The starting design was a 91-residue, three-helix minibinder that rested its second and third helices against the bacterial REDY-like protein HapK. Its structures, and the effects of all the mutations, came from computation rather than laboratory measurement.

The target sequence: MQTPPNLFILYTLKQGVSPQAFEDWVITTDQPAMRSLARVQSFRTYRAERLLMGEGAPGISYIEAFAIPDLEGFTAEDMAGETVQSIMGAFMGFADAPQFIVVSEIK

The starting binder: SEAALAANGGLGPAEQKAVENQALTDWSVDQIVKTIRALRRAIANGDSPETIRRIRHQLRIMLHFVRPFVRRNPEYREEIRRRVREELRQQ

This is the structural model for those sequences.
Amino acid sequence: MQTPPNLFILYTLKQGVSPQAFEDWVITTDQPAMRSLARVQSFRTYRAERLLMGEGAPGISYIEAFAIPDLEGFTAEDMAGETVQSIMGAFMGFADAPQFIVVSEIK
Amino acid sequence: SEAALAANGGLGPAEQKAVENQALTDWSVDQIVKTIRALRRAIANGDSPETIRRIRHQLRIMLHFVRPFVRRNPEYREEIRRRVREELRQQ
Repeated sequence: MQTPPNLFILYTLKQGVSPQAFEDWVITTDQPAMRSLARVQSFRTYRAERLLMGEGAPGISYIEAFAIPDLEGFTAEDMAGETVQSIMGAFMGFADAPQFIVVSEIK
Repeated sequence: SEAALAANGGLGPAEQKAVENQALTDWSVDQIVKTIRALRRAIANGDSPETIRRIRHQLRIMLHFVRPFVRRNPEYREEIRRRVREELRQQ
């Protein structure tokens, strides 16, 4: 059984940040580091390409989806650990006003 | 390395770390202020004890994240304290 995502992160990039530089960091550093954590069952990063309908561009540029069924343990242990602290520091250098949104699937 | 400098806009490792630390500080101040304001409003509105407990839990998560950051980077502790205090007085 695949665990559904329960944490989404929505954001744009800070002014002057290269999308290519950010996406290279995502592939080489962010994803390997976060996927190495035992509590992280899956982690995917999406580029918001366009609106399907309507005028203009999406209000966000990137969406991240984590499956972390033990969020309590993640916040108590992993968020204080060196891996998440290091990743968060670098991420905040790239991202503008990110929202960390805990979700539940409606069934 | 030259590749790392190019990726970081020409910044060396120490300068890049300072940029990252400042960005994390700015985000932390914003999140703490927003959460404290949400808590104050929930109390003022007479929201349920469960709602108030949930907001307090959100604040604990933020503070639990910030503590190891400021232990490793103590120069940012006073900045965070000062800015949180100042922003809360304005609202």

On the binder's second helix, Trp27 lay against the target's Met88, Met92, Pro98 and Phe100, with Ala23 also on Met92. From the third helix, Ile61 met the target's Thr75 and Met79, while Phe65 covered Met79, Gln85 and Met88. Each step was compared with the parent sequence, the best design up to that point.

The first step changed the binder's glutamate 20 to glycine and histidine 64 to asparagine. Glu20 had rested on the target's Gly89 and Ala90, and His64 had grazed Thr75. With these engineered in, the target was predicted to find the binder a tighter partner. Both new residues made only light contact, but the binder's His57 gained a hydrogen bond to the target's Glu72. Removing a charge from a nonpolar patch may have helped, though neither mutation was tried alone. Both were carried forward.

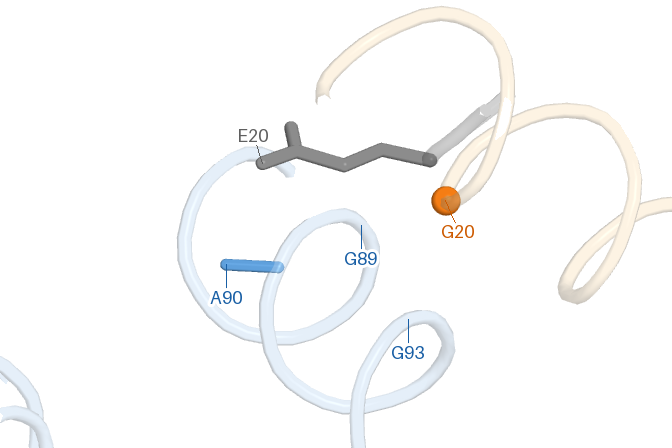
Glutamate 20 to glycine, with the old side chain in gray, the new residue in orange and the target's Gly89, Ala90 and Gly93 in blue. These views use one predicted model apiece and draw its polar contacts as dashes; the discussion ignores those that don't recur across predictions.

Next came alanine 6 to aspartate and alanine 23 to glutamate. The alanines had, respectively, brushed the target's Ala21 and sat on its Met92. When we introduced the pair, we saw looser predicted binding. Glu23 formed a salt bridge with the target's Lys14, but Asp6 found no lasting contact and the binder shifted. A new charge pair evidently did not guarantee a better overall fit.

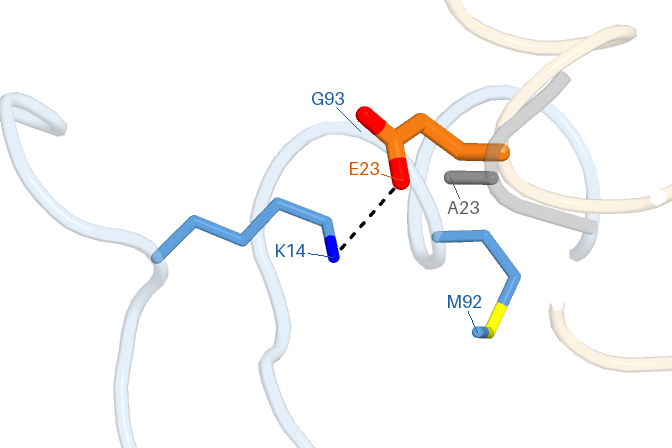
Alanine 23 to glutamate, beside the target's Lys14, Met92 and Gly93.

Leucine 24 to glutamine was paired with phenylalanine 69 to leucine. Leu24 had touched the target's Met88 and Met92, and Phe69's backbone had hydrogen-bonded to its Gln85. This variant showed a loss in computed affinity. Gln24 kept only Met92, the bond from position 69 vanished, and the binder's Arg72 lost its bond to the target's Ala80 backbone. Polar glutamine probably suited the methionines less well, but either mutation could have been responsible.

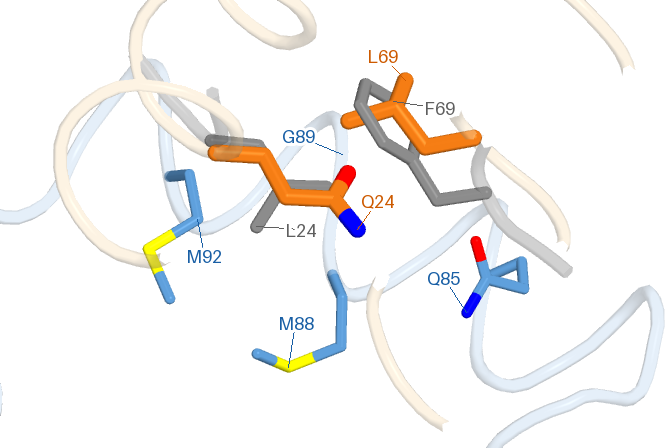
Leucine 24 to glutamine and phenylalanine 69 to leucine, with the target's Gln85, Met88, Gly89 and Met92.

Another step made proline 68 to glutamate and arginine 72 to lysine. Pro68 had leaned on the target's Ala80, while Arg72 had bonded to that residue's backbone and lain along Glu82 and Gln85. The modelled result was a looser partner. Glu68 still met Ala80, and Lys72 kept the backbone bond and formed a salt bridge with Glu82, but lost Gln85. Perhaps lysine could not replace arginine's broad, flat tip, or glutamate sat poorly near the acidic Glu82.

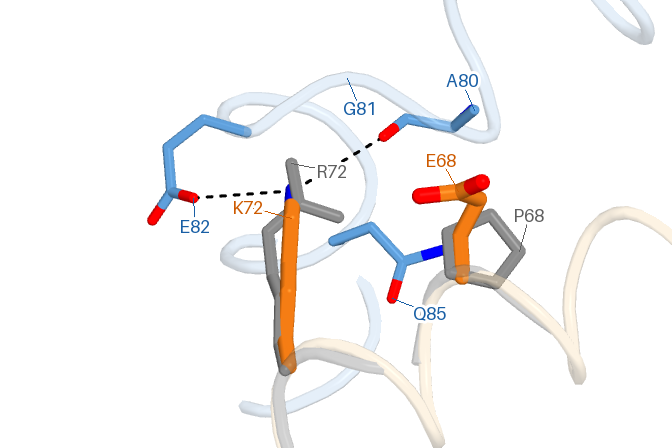
Proline 68 to glutamate and arginine 72 to lysine, near the target's Ala80, Glu82 and Gln85.

We then introduced alanine 3 to leucine and proline 68 to leucine. Ala3 had skimmed the target's Ala21 and Asp24, and Pro68 had touched its Ala80. Predicted binding became much looser. Leu3 had no stable contact, and although Leu68 stayed on Ala80, neighboring Phe69 lost its bond to the target's Gln85. The bulkier residue at 68 may have nudged the helix away.

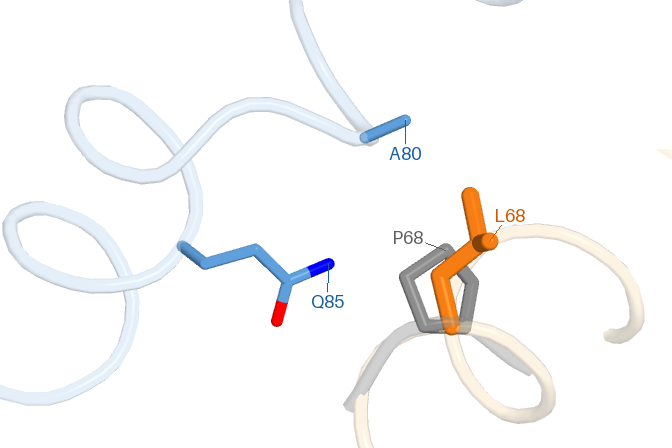
Proline 68 to leucine, next to the target's Ala80 and Gln85.

Alanine 7 to serine altered a first-helix residue that had nestled against the target's Ala21 and Phe94. Computed affinity was essentially unchanged. Ser7 held neither contact, suggesting that they contributed little in this parent sequence, which stayed in place.

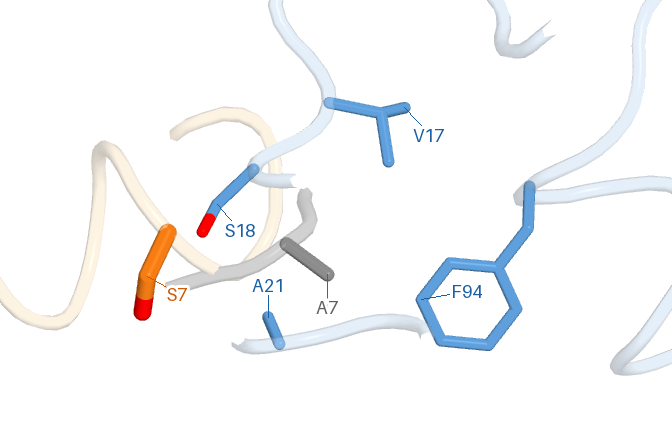
Alanine 7 to serine, with the target's Val17, Ser18, Ala21 and Phe94.

Asparagine 64 to leucine replaced a residue in faint contact with the target's Thr75, Ala76 and Ala80. The target was expected to find this version a looser partner. Leu64 only grazed Thr75 and Ala76, so it probably gave up a polar group at the interface's edge without burying much in return.

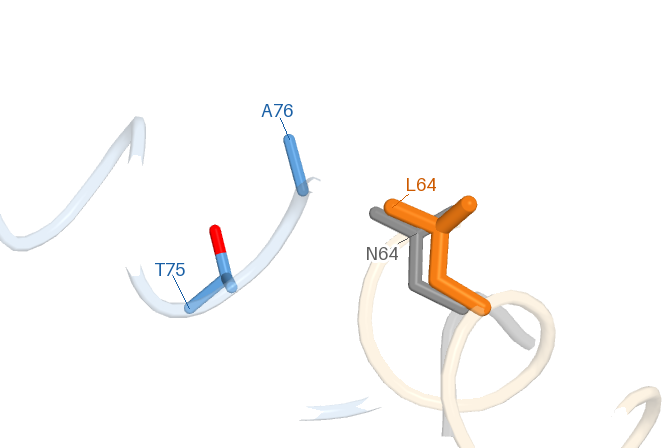
Asparagine 64 to leucine, beside the target's Thr75 and Ala76.

Phenylalanine 69 to glutamate revisited the residue whose backbone bonded to the target's Gln85. Here we saw far looser binding in the model. Glu69 lost touch with the target, and so did three nearby interactions: Phe65 with the target's Gln85, and Pro68 and Arg72 with its Ala80. Although Phe69 bonded through its backbone, its ring apparently helped position this whole stretch.

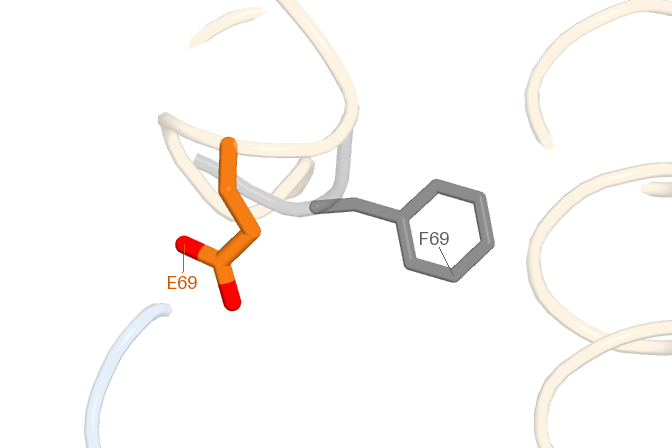
Phenylalanine 69 to glutamate, with the old binder laid onto the new pose and no target residue near enough to draw.

The following step combined asparagine 8 to alanine with alanine 44 to arginine. Asn8 had just reached the target's Gly93, and Ala44 had no regular contact. There was no appreciable change in predicted affinity. Neither replacement engaged the target, which probably explains the tolerance, though the binder's Asn64 picked up a bond to the target's Thr75 backbone. The pair was not kept.

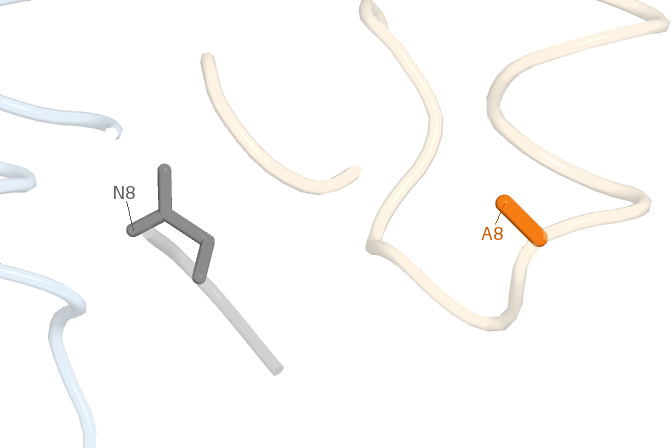
Asparagine 8 to alanine, with the old binder overlaid on the new pose and no target residue within drawing range.

Phenylalanine 65 to isoleucine removed the ring covering the target's Met79, Gln85 and Met88. The binder remained about as tight a partner in the calculation. Ile65 retained the Met79 contact and a backbone bond to Gln85, while the binder's Asn64 and Pro68 gained contacts with Thr75 and Gln85 respectively. Those gains may have offset the smaller side chain. The parent sequence kept Phe65.

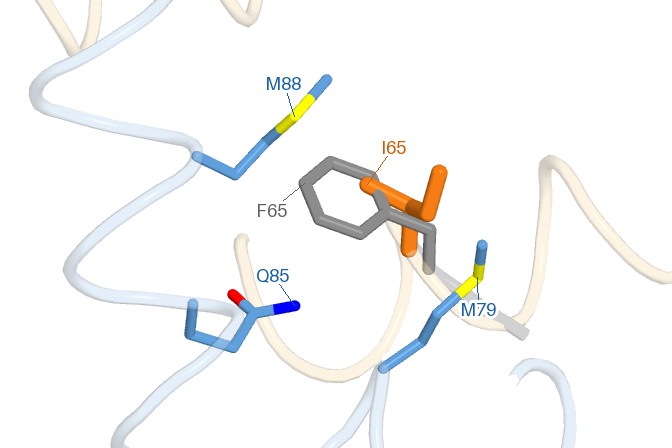
Phenylalanine 65 to isoleucine, against the target's Met79, Gln85 and Met88.

Proline 68 to leucine returned alongside arginine 72 to tryptophan, replacing two residues that met the target's Ala80, with Arg72 also reaching Glu82 and Gln85. Predicted binding loosened sharply. Trp72 merely brushed Glu82, and Leu68 stayed on Ala80. Phe69 again lost its bond, a recurrence that cast suspicion on leucine without isolating it.

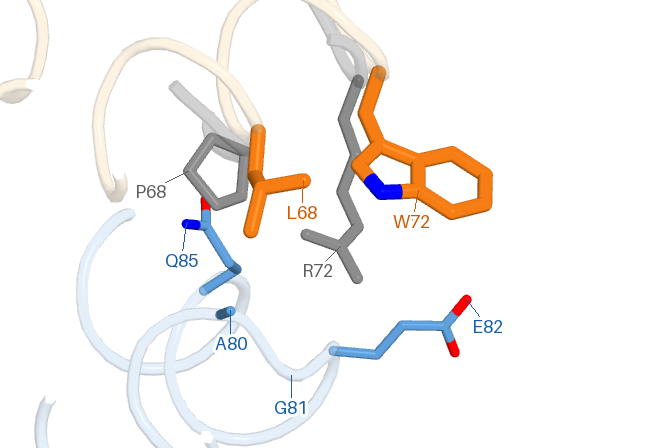
Proline 68 to leucine and arginine 72 to tryptophan, near the target's Ala80, Glu82 and Gln85.

Arginine 72 to tyrosine changed that same neighbor of the target's Ala80, Glu82 and Gln85 on its own. The variant lost computed affinity. Tyr72 made only a glancing contact with Ala80. A backbone carbonyl beside an acidic residue likely suited a flexible, positive hydrogen-bond donor better than a ring.

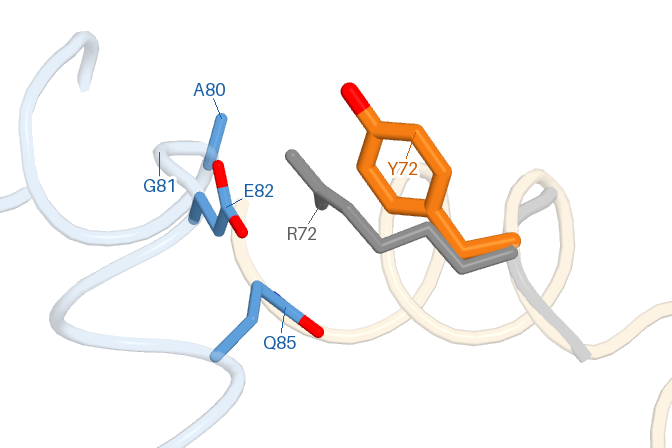
Arginine 72 to tyrosine, with the target's Ala80, Glu82 and Gln85.

Valine 33 to alanine accompanied phenylalanine 69 to histidine. Val33 had no consistent target contact, while Phe69 had its bond to the target's Gln85. The prediction was for a looser partner. Ala33 remained uninvolved, His69 only skimmed Gln85, and Arg72 lost its backbone partner on the target. A smaller, polar ring may have supported this region less well, though an effect of Ala33 on the fold was also possible.

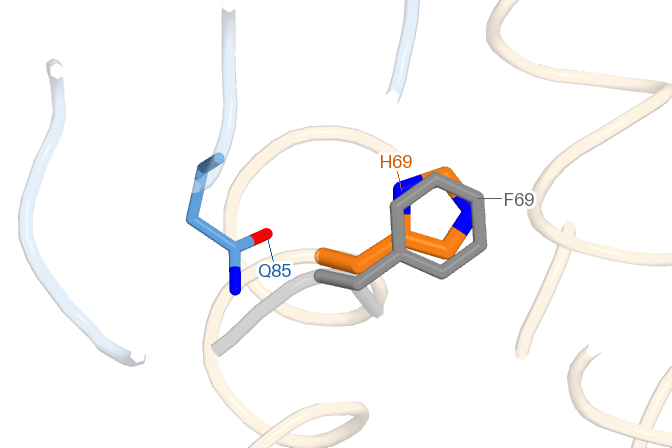
Phenylalanine 69 to histidine, beside the target's Gln85.

We next introduced proline 68 to alanine, at the contact with the target's Ala80. Modelled binding tightened. Ala68 touched both Ala80 and Gln85, and the binder's distant Ala4 settled on the target's Val17. Alanine favors helices and is small, so it may have relaxed the backbone without the bulk of leucine or glutamate. It joined the parent sequence.

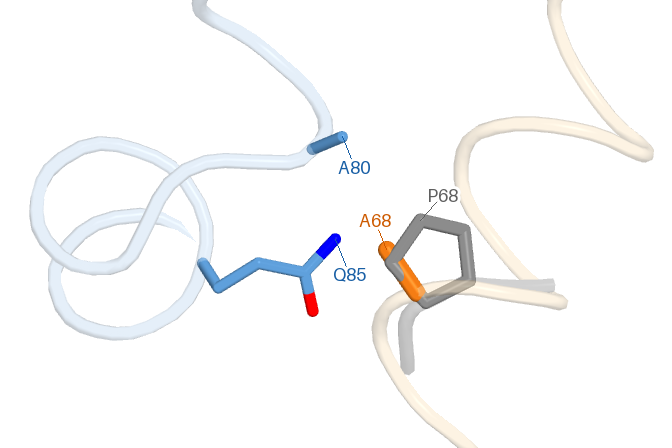
Proline 68 to alanine, next to the target's Ala80 and Gln85.

Alanine 3 to valine came with glycine 20 to glutamine. Ala3 now rested on the target's Gly93, and Gly20 lightly touched Gly89, Met92 and Gly93. This variant gained predicted affinity. Val3 met the target's Lys14, and Gln20 covered Gly89 and Ala90. The binder's Asn8 and Leu24 added contacts with Ser18 and Gly89 respectively, while Ala4 left Val17. Glutamine plausibly restored the original glutamate's reach without its charge, though valine may have contributed too. Both were kept.

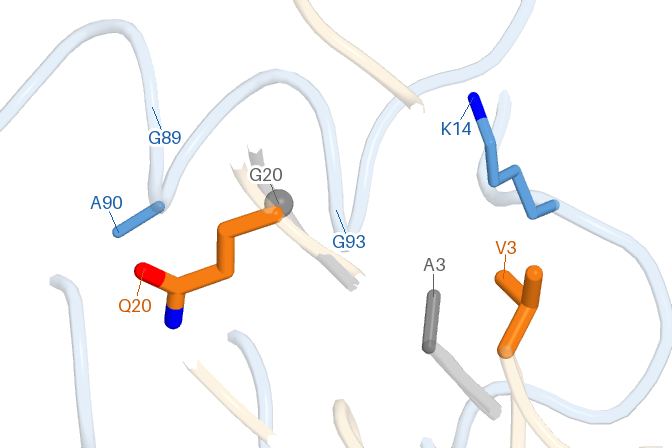
Alanine 3 to valine and glycine 20 to glutamine, with the target's Lys14, Gly89, Ala90 and Gly93.

Phenylalanine 65 to tryptophan enlarged the ring on the target's Met79, Gln85 and Met88. The target was predicted to find this a looser partner. Trp65 touched the same three residues, but the backbone bonds from binder positions 65 and 69 to Gln85 both disappeared. The larger ring probably held the helix too far off.

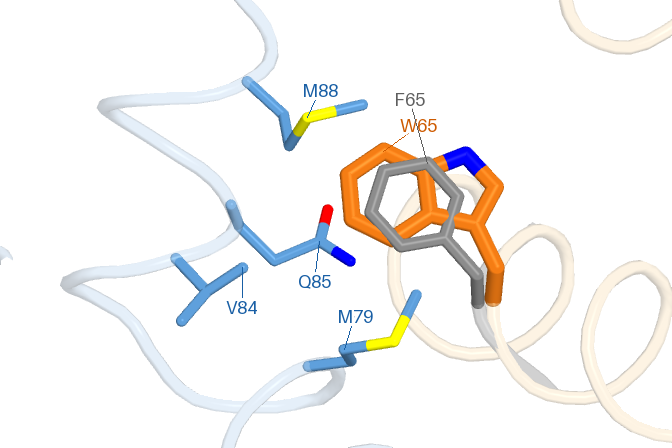
Phenylalanine 65 to tryptophan, among the target's Met79, Val84, Gln85 and Met88.

Alanine 4 to glutamine was tried with glutamine 20 to leucine. Ala4 had sat on the target's Gly16, and Gln20 on its Gly89 and Ala90. Computed binding became much looser. Gln4 bonded to the backbones of Gly16 and Ser18, but the binder's Asn8 lost its own Gly16 bond, Val3 left Lys14 for Gly93, and Ala7 left Val17. Leu20 kept only Ala90. The new bonds seemingly displaced existing interactions, although leucine may have shared the blame.

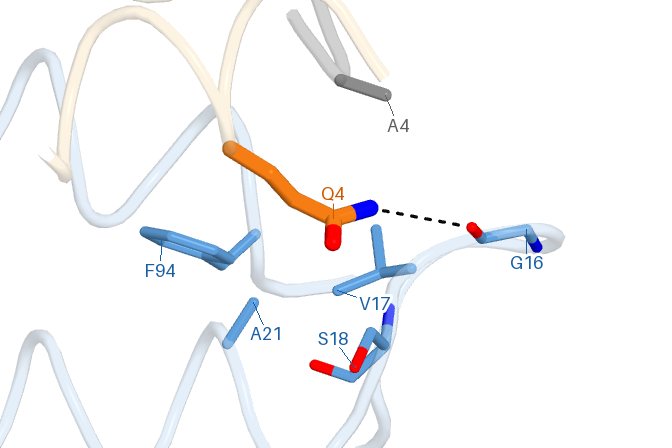
Alanine 4 to glutamine near the target's Gly16, Val17 and Ser18, with the old binder laid onto the new pose.

Alanine 7 to leucine was combined with phenylalanine 69 to tryptophan. Ala7 had touched the target's Val17 and Phe94, and Phe69 had bonded to its Gln85. Predicted affinity fell. Trp69 kept that bond and added side-chain contact, but Leu7 retained only Phe94, and the binder's Asn8 lost its bonds to the target's Gly16 and Ser18. That pattern suggested crowding at the first helix, without clearing tryptophan.

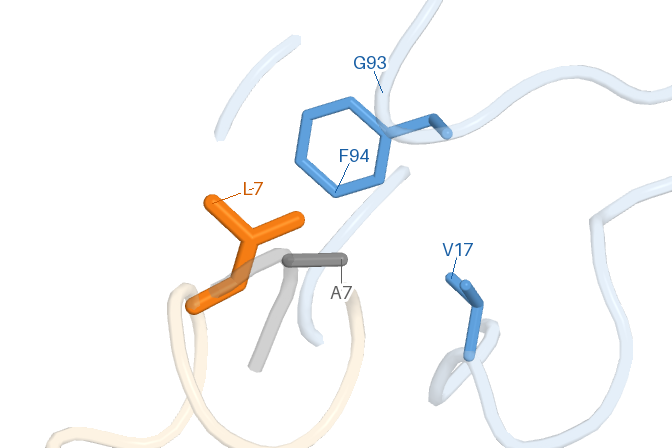
Alanine 7 to leucine, with the target's Val17, Gly93 and Phe94.

Phenylalanine 65 to aspartate and phenylalanine 69 to arginine replaced both residues bonded to the target's Gln85, including the one covering Met79 and Met88. The binder was predicted to be a far looser partner. The model could not place it reliably, so the new contacts were unknown. Charges probably made poor substitutes for rings beside this largely nonpolar surface.

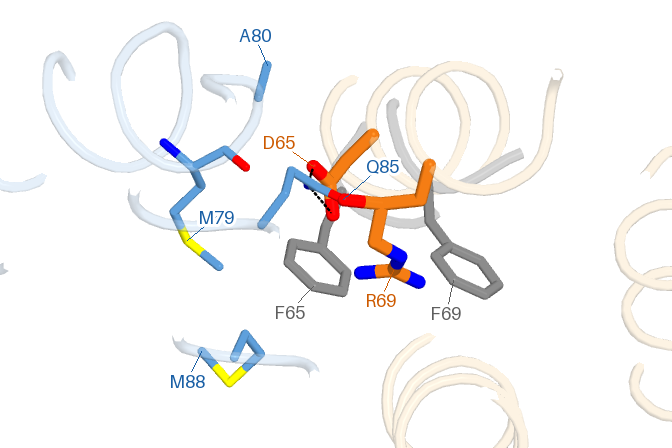
Phenylalanine 65 to aspartate and phenylalanine 69 to arginine, with the target's Met79, Ala80, Gln85 and Met88.

The best design overall carried alanine 3 to valine, glutamate 20 to glutamine, histidine 64 to asparagine and proline 68 to alanine. It was predicted to bind far better than the starting design, with a confidently modelled interface.

Its sequence: SEVALAANGGLGPAEQKAVQNQALTDWSVDQIVKTIRALRRAIANGDSPETIRRIRHQLRIMLNFVRAFVRRNPEYREEIRRRVREELRQQ

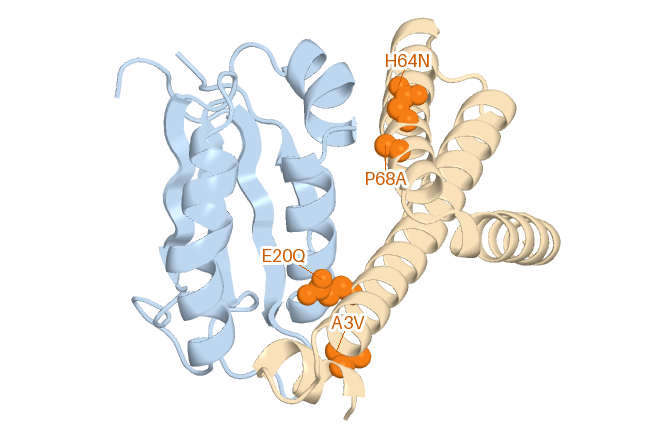
The final complex, with the target in pale blue, the binder in pale orange and the side chains that differ from the start as orange spheres.

For HapK, the predictions favored a hydrophobic center over the target's Met79, Met88 and Met92. The binder's Ala23, Leu24, Trp27, Ile61 and Phe65 supplied it, though Trp27 and Ile61 were never varied. Position 65 accepted phenylalanine or isoleucine, with tryptophan apparently too large. Backbone bonds from positions 65 and 69 held the target's Gln85, and every variant lacking Phe69 fared worse.

Around that center, the predictions favored small alanine at binder position 68, arginine at 72 for the target's Ala80 and Glu82, and asparagine over leucine at 64. His57 bonded to the target's Glu72, and neutral Gln20 covered its Gly89 and Ala90. Small residues at 4 and 7 appeared to leave Asn8 room to reach the target's Gly16 and Ser18. The things to avoid were charges in place of the two phenylalanines, rings at 72, and extra bulk that bought a new contact at the expense of existing backbone bonds.